The starting design was a nanobody of 119 residues, modelled against a DUF4268 domain-containing protein from a viral metagenome. It lay with CDR3 across the target's strands, while CDR1 and CDR2 reached toward a neighboring loop and helices. All structures and effects on binding described here were computed, and none was measured.

Target: MNKTSKKDFDFFVAETSYWLVRLNLQDYGVVFVHMELESEKTQAWVEVSLKDKIATFGLSVDWDWMTPSNYYLSKSAFHECCELMLYKLHDSLTKFYSYKYVNEMRHEVIRTLESVLFEPYWNEKEKKRKRK

Starting nanobody: QVQLQESGGGLVQSGGSLRLSCAASRNIASFPTMGWYRQAPGNQRELVASISRDGDTYYVDSVKGRFTISRDIAENTVYLQMNSLNPEDTAVYYCKGKRALYGIASAYWGKGTQVTVSS

Co-folded model of the target and the binder:
Amino acid sequence: MNKTSKKDFDFFVAETSYWLVRLNLQDYGVVFVHMELESEKTQAWVEVSLKDKIATFGLSVDWDWMTPSNYYLSKSAFHECCELMLYKLHDSLTKFYSYKYVNEMRHEVIRTLESVLFEPYWNEKEKKRKRK
Amino acid sequence: QVQLQESGGGLVQSGGSLRLSCAASRNIASFPTMGWYRQAPGNQRELVASISRDGDTYYVDSVKGRFTISRDIAENTVYLQMNSLNPEDTAVYYCKGKRALYGIASAYWGKGTQVTVSS
């Protein structure tokens, strides 16, 4: 069973903060938590209050099947920032479409953003680390 | 401010089935995770099953294949379908929602519903 450390959490926070700037999400008040979520498959999450303009980013302590490598920590941070970016749209659409349908559509968009924004970012970051 | 209320408990014979419901006063999709716990007399309350916001489920080994957690977001209700019940499943079953929106973990519990399985 894999667990995330304080060092992993600090890295998750740093990567999330980077993407909040890049995706123009700085108008939210942001809080971070590191805790057990009692879910085997949820590595990270975001909770949003549109009314209070607050976003809480959580990192799960228990990563059961997945090793918390820096790649996966960073990708999780990006994923949750995308969830925040799309939150108002998702919330509006679920008034007219099923939650399952909107959730699937939202994740399709996020997977595309991961391919075209996150992966190039990570590849460049790894090139810089190898150069020292 | 979030209220959870369980129903559907009762007395059932071994091998029988029950469906528990947990009605929430507010949007259940606002919880990163919701779940069912149970407590038999003299024991600690234990996790039975959970469901994430995205619909991913988790079950403890003792109930895998027999119990199914599900939800209806439009009705703000989480369910636990319990099949092939045996006397060891006898307990008070509790619904729980967990969130940390303002940086402090908060757990919301229902009052519980009794499930009694006779031999």

Residues are numbered sequentially along each chain, without an antibody numbering scheme. In CDR3, Ala100 and Leu101 made backbone hydrogen bonds to target Glu47, and Lys96 formed a salt bridge with target Glu38. In CDR2, Asp54 paired with target Arg106, while Ala29 of CDR1 and framework Ile73 rested against target Tyr99. All mutations were in the nanobody, and each mutant was compared with the working design, the best one up to that point.

The first mutant changed Ala100 to His. This CDR3 alanine sat against target Val33 and Met35, with its backbone bonded to Glu47. Predicted binding was greatly reduced, and the model could not place the mutant reliably. A methyl group suits a close approach to a strand, and the imidazole ring probably crowded it.

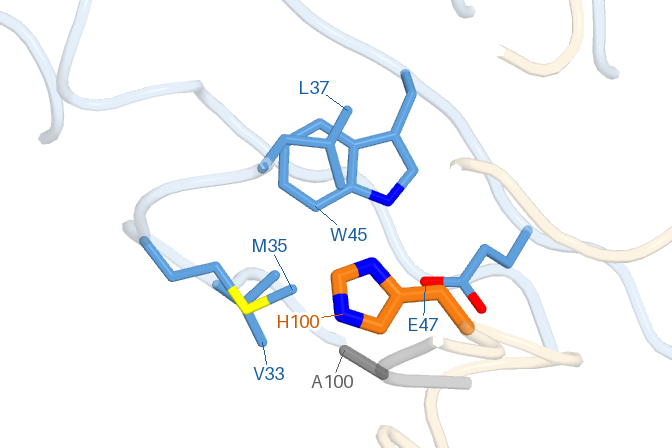
Ala100 to His overlaid on the earlier pose near target Val33, Met35 and Glu47, with the old side chain gray, the new one orange and target residues blue. Here and below, any dashes link polar atoms that lie close in one sampled model; some don't hold up in repeat predictions, and the text doesn't count them.

In CDR2, Ser52 to Asn replaced a residue that only grazed target Ser39 and Thr42. The modelled interaction got stronger. Asn52 formed a hydrogen bond to Thr42, suggesting that the longer amide spanned a gap the serine hydroxyl could not. This mutant became the working design.

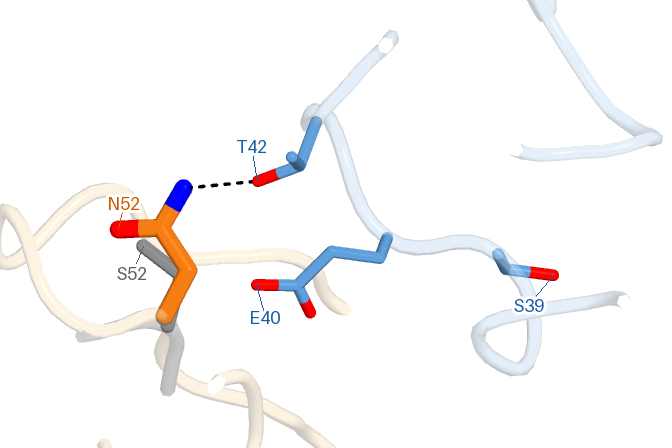
Ser52 to Asn beside target Ser39, Glu40 and Thr42.

Next door, Arg53 hydrogen-bonded to the backbone of target Val46 and, through its own backbone, to target Tyr99. Arg53 to Glu was strongly disfavored by the calculation, which found no dependable pose. Glutamate is shorter and cannot donate a hydrogen bond to a backbone carbonyl, so the link to Val46 was probably lost.

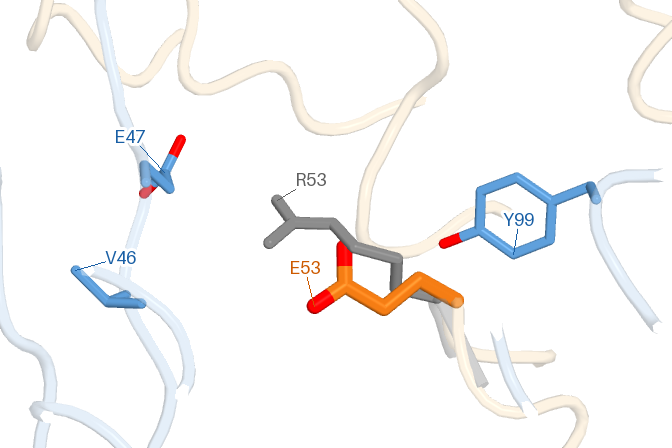
Arg53 to Glu overlaid on the earlier pose, with target Val46, Glu47 and Tyr99.

Leu101 to Lys altered a CDR3 residue that lay against target Glu47, Val48 and Ser49 and made backbone hydrogen bonds to Glu47 and Thr56. The mutant ranked worse. Only the backbone bond to Glu47 remained, and no salt bridge appeared despite the nearby acid. Leucine's compact, branched shape seemed to seat the loop better than a flexible, charged chain.

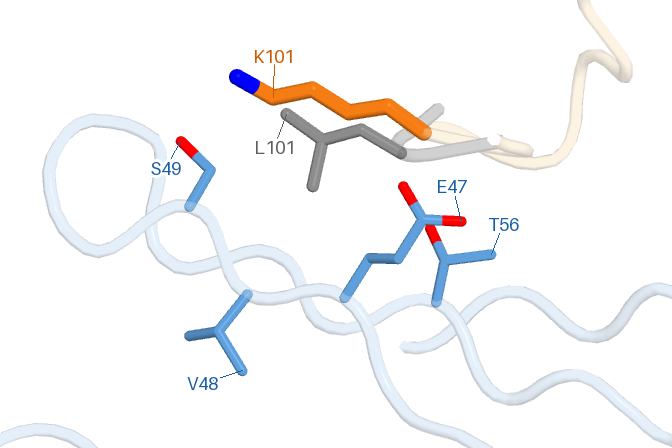
Leu101 to Lys among target Glu47, Val48, Ser49 and Thr56.

Arg53 to Val put a small hydrophobic residue in place of the arginine bonded to target Val46 and Tyr99. Predicted binding was sharply reduced, again without a trustworthy pose. Since valine is neutral, charge reversal was not needed to upset this site. Arginine's reach and donor groups were the likelier requirement.

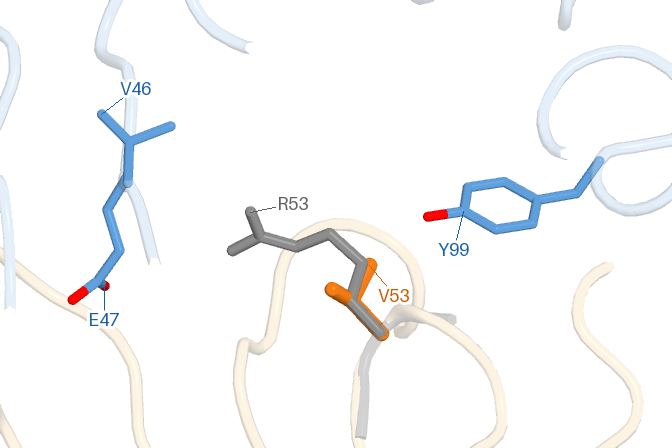
Arg53 to Val superimposed on the earlier pose near target Val46, Glu47 and Tyr99.

Asp54 in CDR2 faced the target's helices, forming a salt bridge with Arg106 and touching His107, but also lying near the like charge of Glu83. With Asp54 to Tyr, the modelled interaction got weaker. The tyrosine contacted all of these residues, hydrogen-bonded to target Glu80 and made a backbone bond to target Asn103. The added contacts apparently did not repay the lost salt bridge.

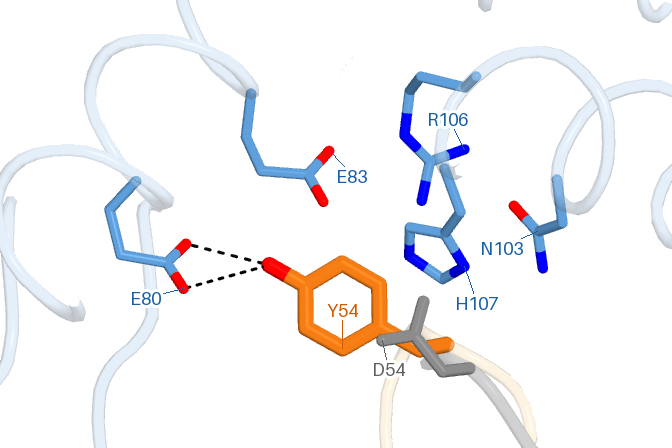
Asp54 to Tyr with target Glu80, Glu83, Asn103, Arg106 and His107.

A double mutant combined Thr33 to Gly, at a CDR1 contact with target Leu37, and Arg53 to Leu, at the link to target Val46 and Tyr99. It ranked far worse and could not be docked with confidence. Leucine lacks arginine's donor groups, which could have been enough, although glycine may also have loosened CDR1.

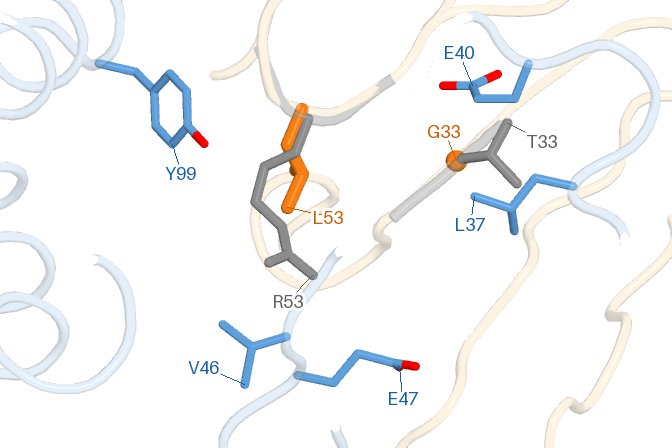
Thr33 to Gly and Arg53 to Leu overlaid on the earlier pose, with target Leu37, Val46 and Tyr99.

Ala29 to Trp enlarged the CDR1 residue resting on target Tyr99, while Ser50 to Lys lengthened a CDR2 residue that brushed target Glu38 and Ser39. The calculation heavily disfavored the pair. Trp29 touched target Tyr87, His90 and Tyr99, and Lys50 lay against Glu38 and bonded to its backbone, while Lys98 of the nanobody lost contact with target Met35. These contacts did not explain so large a decline, and neither mutation could be singled out.

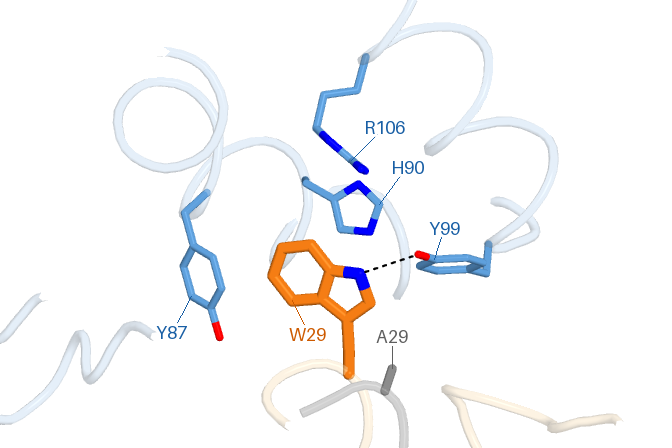
Ala29 to Trp near target Tyr87, His90 and Tyr99.

Ile51 to Val, at a CDR2 position with no consistent target contact, was paired with Lys98 to Asp. That CDR3 lysine lay along target Met35, bonded to the backbone of Glu36 and formed a salt bridge with Glu38. Predicted binding was much reduced, and the pose became uncertain. Placing an acid beside an acidic loop was the likelier cause, though the valine was not tested separately.

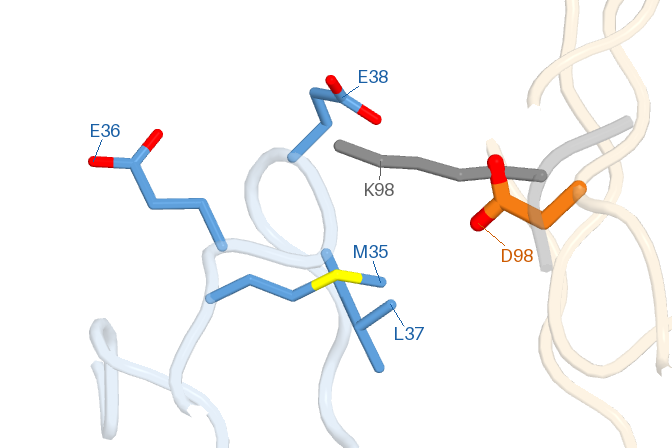
Lys98 to Asp overlaid on the earlier pose beside target Met35, Glu36, Leu37 and Glu38.

The next mutant carried Thr33 to Ile, at the CDR1 contact with target Leu37, and Thr57 to Glu, at a CDR2 position that skimmed target Lys41. It was favored by the calculation. Ile33 now rested on target Ser39, while Glu57 remained only marginally in touch with Lys41. A better fit of the isoleucine or a longer-range attraction between the charges might have helped, but the two could not be separated. Both mutations joined Asn52 in the working design.

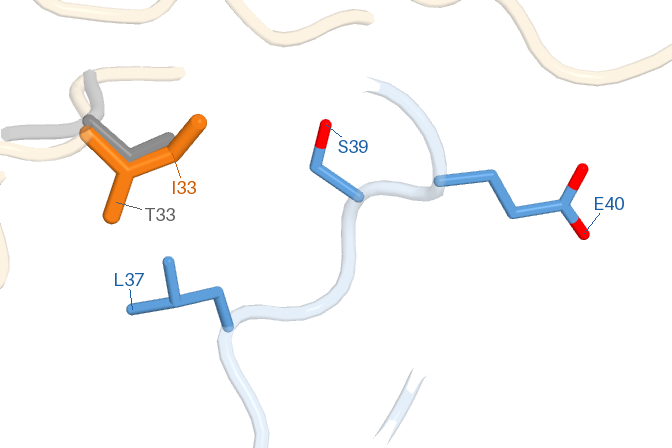
Thr33 to Ile beside target Leu37, Ser39 and Glu40.

Pro32 to His changed a CDR1 residue lying against target Trp45 and Glu47, and Ala100 to Val added bulk against target Val33 and Met35. The modelled interaction got much weaker, with no reliable placement. Valine may have crowded the strands, or losing proline's rigid ring may have reshaped CDR1.

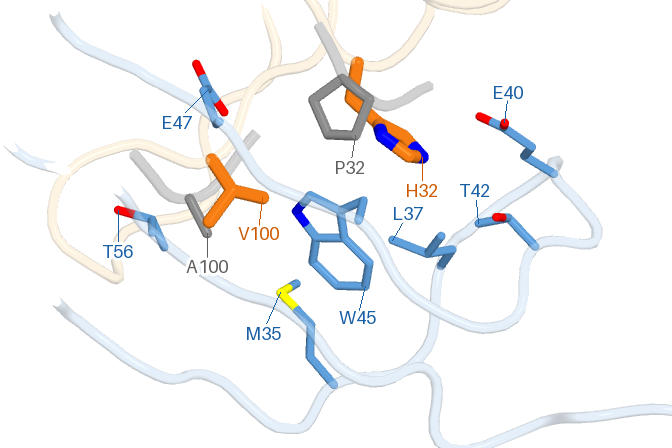
Pro32 to His and Ala100 to Val with target Met35, Trp45 and Glu47.

Ser30 to Arg, at a CDR1 position that just reached target Glu47, was combined with Ala100 to Tyr, at the contact with target Val33 and Met35. This mutant ranked far worse. Arg30 stayed peripheral. Tyr100 kept the backbone bond to Glu47, lay against target Met35, Leu37 and Trp45, and bonded to the backbone of Glu36. Elsewhere in the nanobody, Ile33 gained contact with Leu37 and Ser50 bonded to the Glu38 backbone, but Lys98 lost its hold on Met35 and Glu36. The ring may have won its place by displacing that lysine, although a cost from Arg30 could not be excluded.

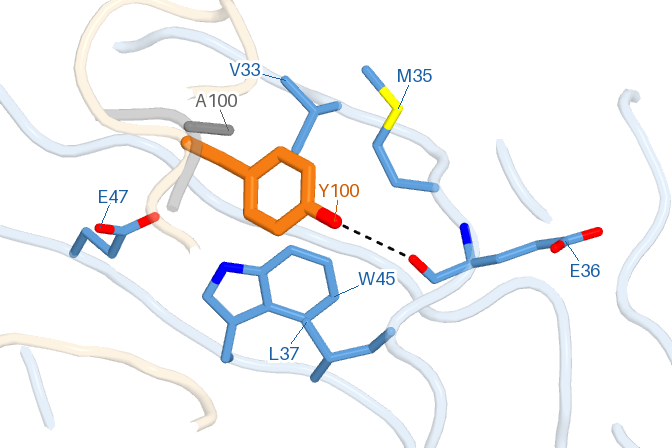
Ala100 to Tyr among target Val33, Met35, Glu36, Leu37, Trp45 and Glu47.

Lys98 to Gln removed the charge from the residue engaging target Met35, Glu36 and Glu38. Predicted binding was reduced. Gln98 kept only the Met35 contact, and the nanobody also lost the salt bridge from Lys96 to Glu38 and the contact of Ala100 with Met35. The lysine thus appeared to hold its CDR3 neighbors in position as well as itself.

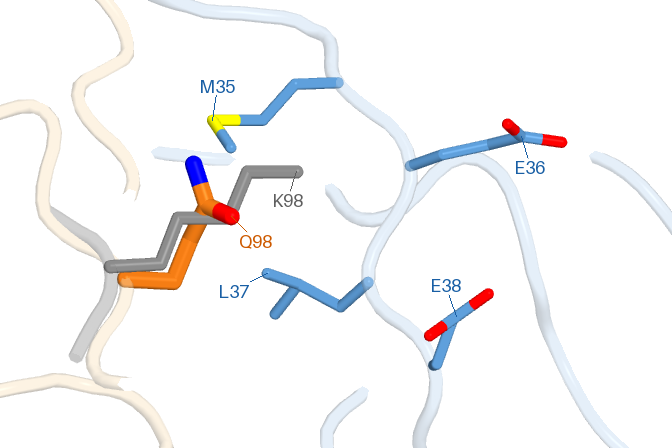
Lys98 to Gln beside target Met35, Glu36, Leu37 and Glu38.

Lys96 to Thr replaced the other lysine paired with target Glu38, and came with Leu101 to Met, at the contact with target Glu47, Val48 and Ser49. The calculation strongly disfavored the mutant and gave no settled pose. Threonine cannot form the salt bridge and methionine lacks leucine's branching, so either could have contributed.

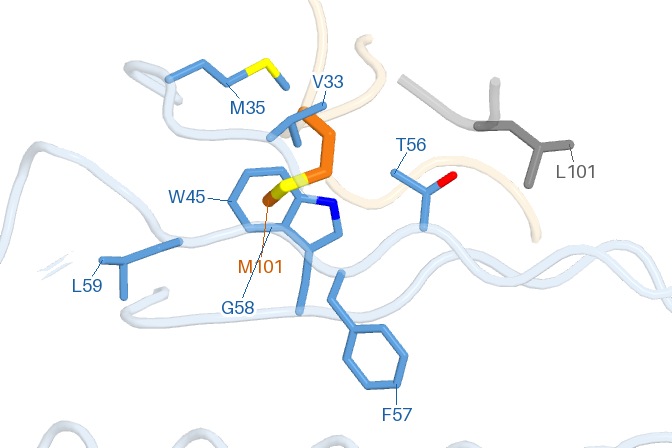
Leu101 to Met overlaid on the earlier pose, with target Val33, Met35, Trp45 and Thr56.

Asp54 to Arg reversed the charge of the residue lying by target Glu83, Arg106 and His107. The modelled interaction got far weaker. Arg54 made no lasting contact with the target, although framework Tyr37 gained a hydrogen bond to target Glu38. Repulsion from Arg106 probably outweighed any attraction to Glu83, which would explain why arginine fared worse than neutral tyrosine.

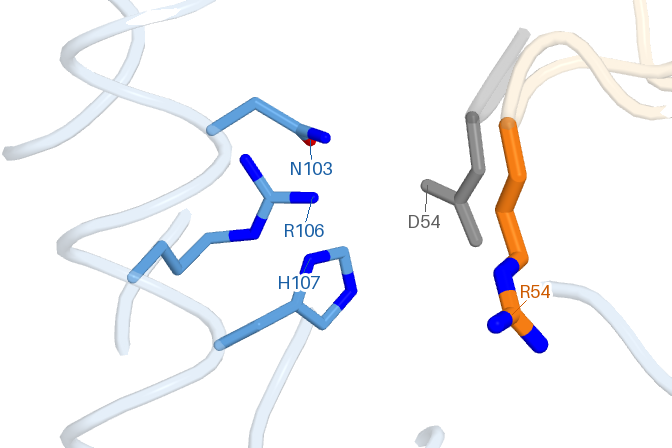
Asp54 to Arg near target Asn103, Arg106 and His107.

Ile33 to Phe enlarged the CDR1 residue on target Ser39, and Asp56 to Arg reversed a CDR2 charge at the fringe of target Lys41. The mutant ranked worse. Phe33 spread over target Leu37, Glu38 and Ser39, while Arg56 stayed at the margin. The nanobody gained contacts from Pro32 to target Leu37, Tyr37 to Glu38 and Arg53 to Glu80, but Ala100 left target Met35 and Leu101 left Ser49. Gains around the edge may have come at the expense of the CDR3 fit, though which mutation was responsible remained unclear.

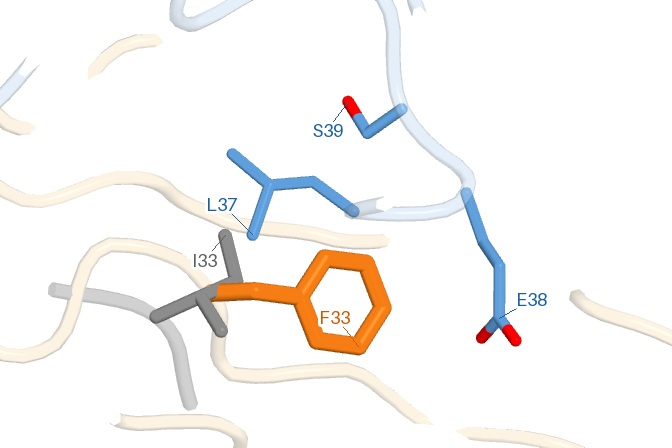
Ile33 to Phe against target Leu37, Glu38 and Ser39.

Asp54 to Asn neutralized the partner of target Arg106, while Leu101 to Trp placed a large ring at the contact with target Glu47, Val48 and Ser49. Predicted binding was greatly reduced. The nanobody shifted, neither new residue held a stable contact, and Ala29 came away from target Tyr99. Disturbing the helix and strand contacts together probably left too little to maintain the original pose.

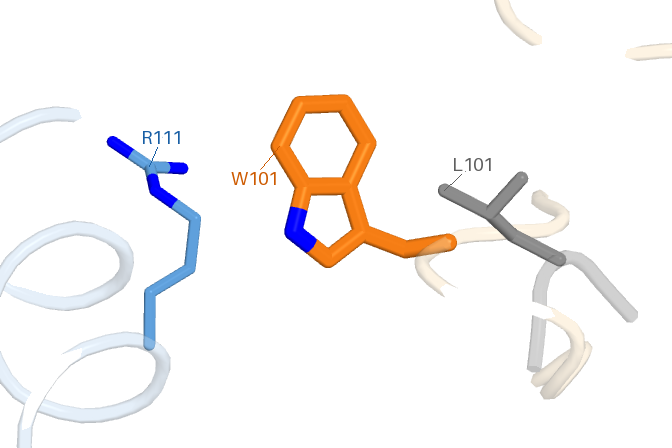
Leu101 to Trp near target Arg111, with the earlier nanobody overlaid on the new pose.

Lys98 to Tyr, at the contact with target Met35, Glu36 and Glu38, was combined with Gly103 to Tyr, at a CDR3 position lightly touching target Val31, Val33 and Thr56. The pair was heavily disfavored by the calculation, and its placement was unreliable. The charge at position 98 was again gone, and replacing glycine may also have restricted the shape of the loop.

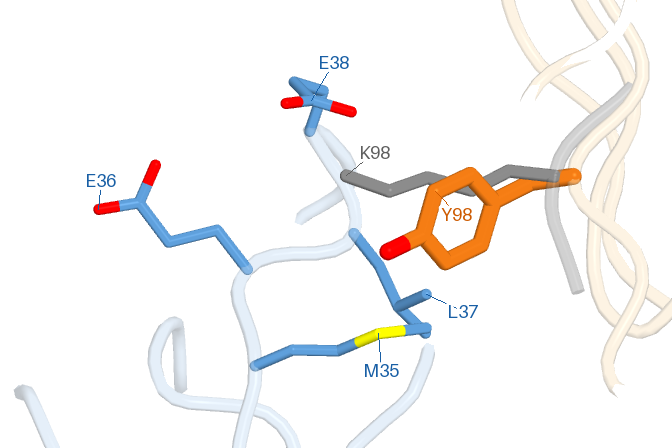
Lys98 to Tyr overlaid on the earlier pose near target Met35, Glu36, Leu37 and Glu38.

The best design overall therefore carried Thr33 to Ile, Ser52 to Asn and Thr57 to Glu. It ranked far better than the starting nanobody and had a confidently predicted interface.

Final nanobody: QVQLQESGGGLVQSGGSLRLSCAASRNIASFPIMGWYRQAPGNQRELVASINRDGDEYYVDSVKGRFTISRDIAENTVYLQMNSLNPEDTAVYYCKGKRALYGIASAYWGKGTQVTVSS

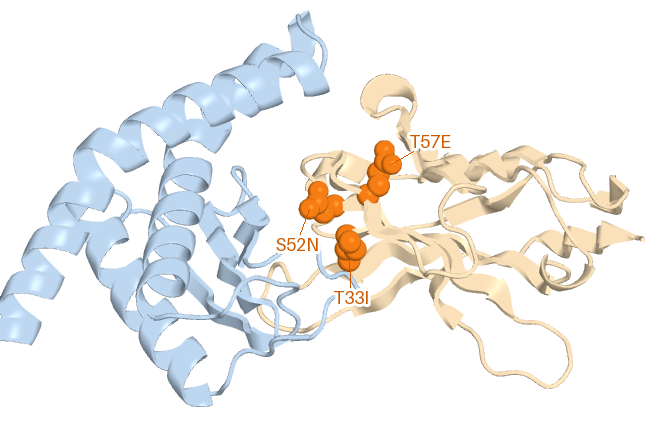
The final complex, with the target pale blue, the nanobody pale orange and the side chains that differ from the start as orange spheres.

Against this target, the predictions favored a close-fitting CDR3, with a small alanine at position 100 over target Val33 and Met35, and a leucine at 101 along target Glu47 to Ser49, both making backbone hydrogen bonds. They favored lysine at 98 facing the acidic loop around target Glu38, and probably at 96 too, although that position was never changed alone. In CDR2 they favored arginine at 53 to reach the backbone of target Val46, and aspartate at 54 to pair with target Arg106 despite the nearby Glu83. The gains came from modest changes beside these anchors: asparagine at 52 to bond with target Thr42, and isoleucine at 33 together with glutamate at 57. The predictions argued against enlarging the residues on the strands, removing or reversing the anchoring charges, and adding aromatic bulk merely to make more contacts.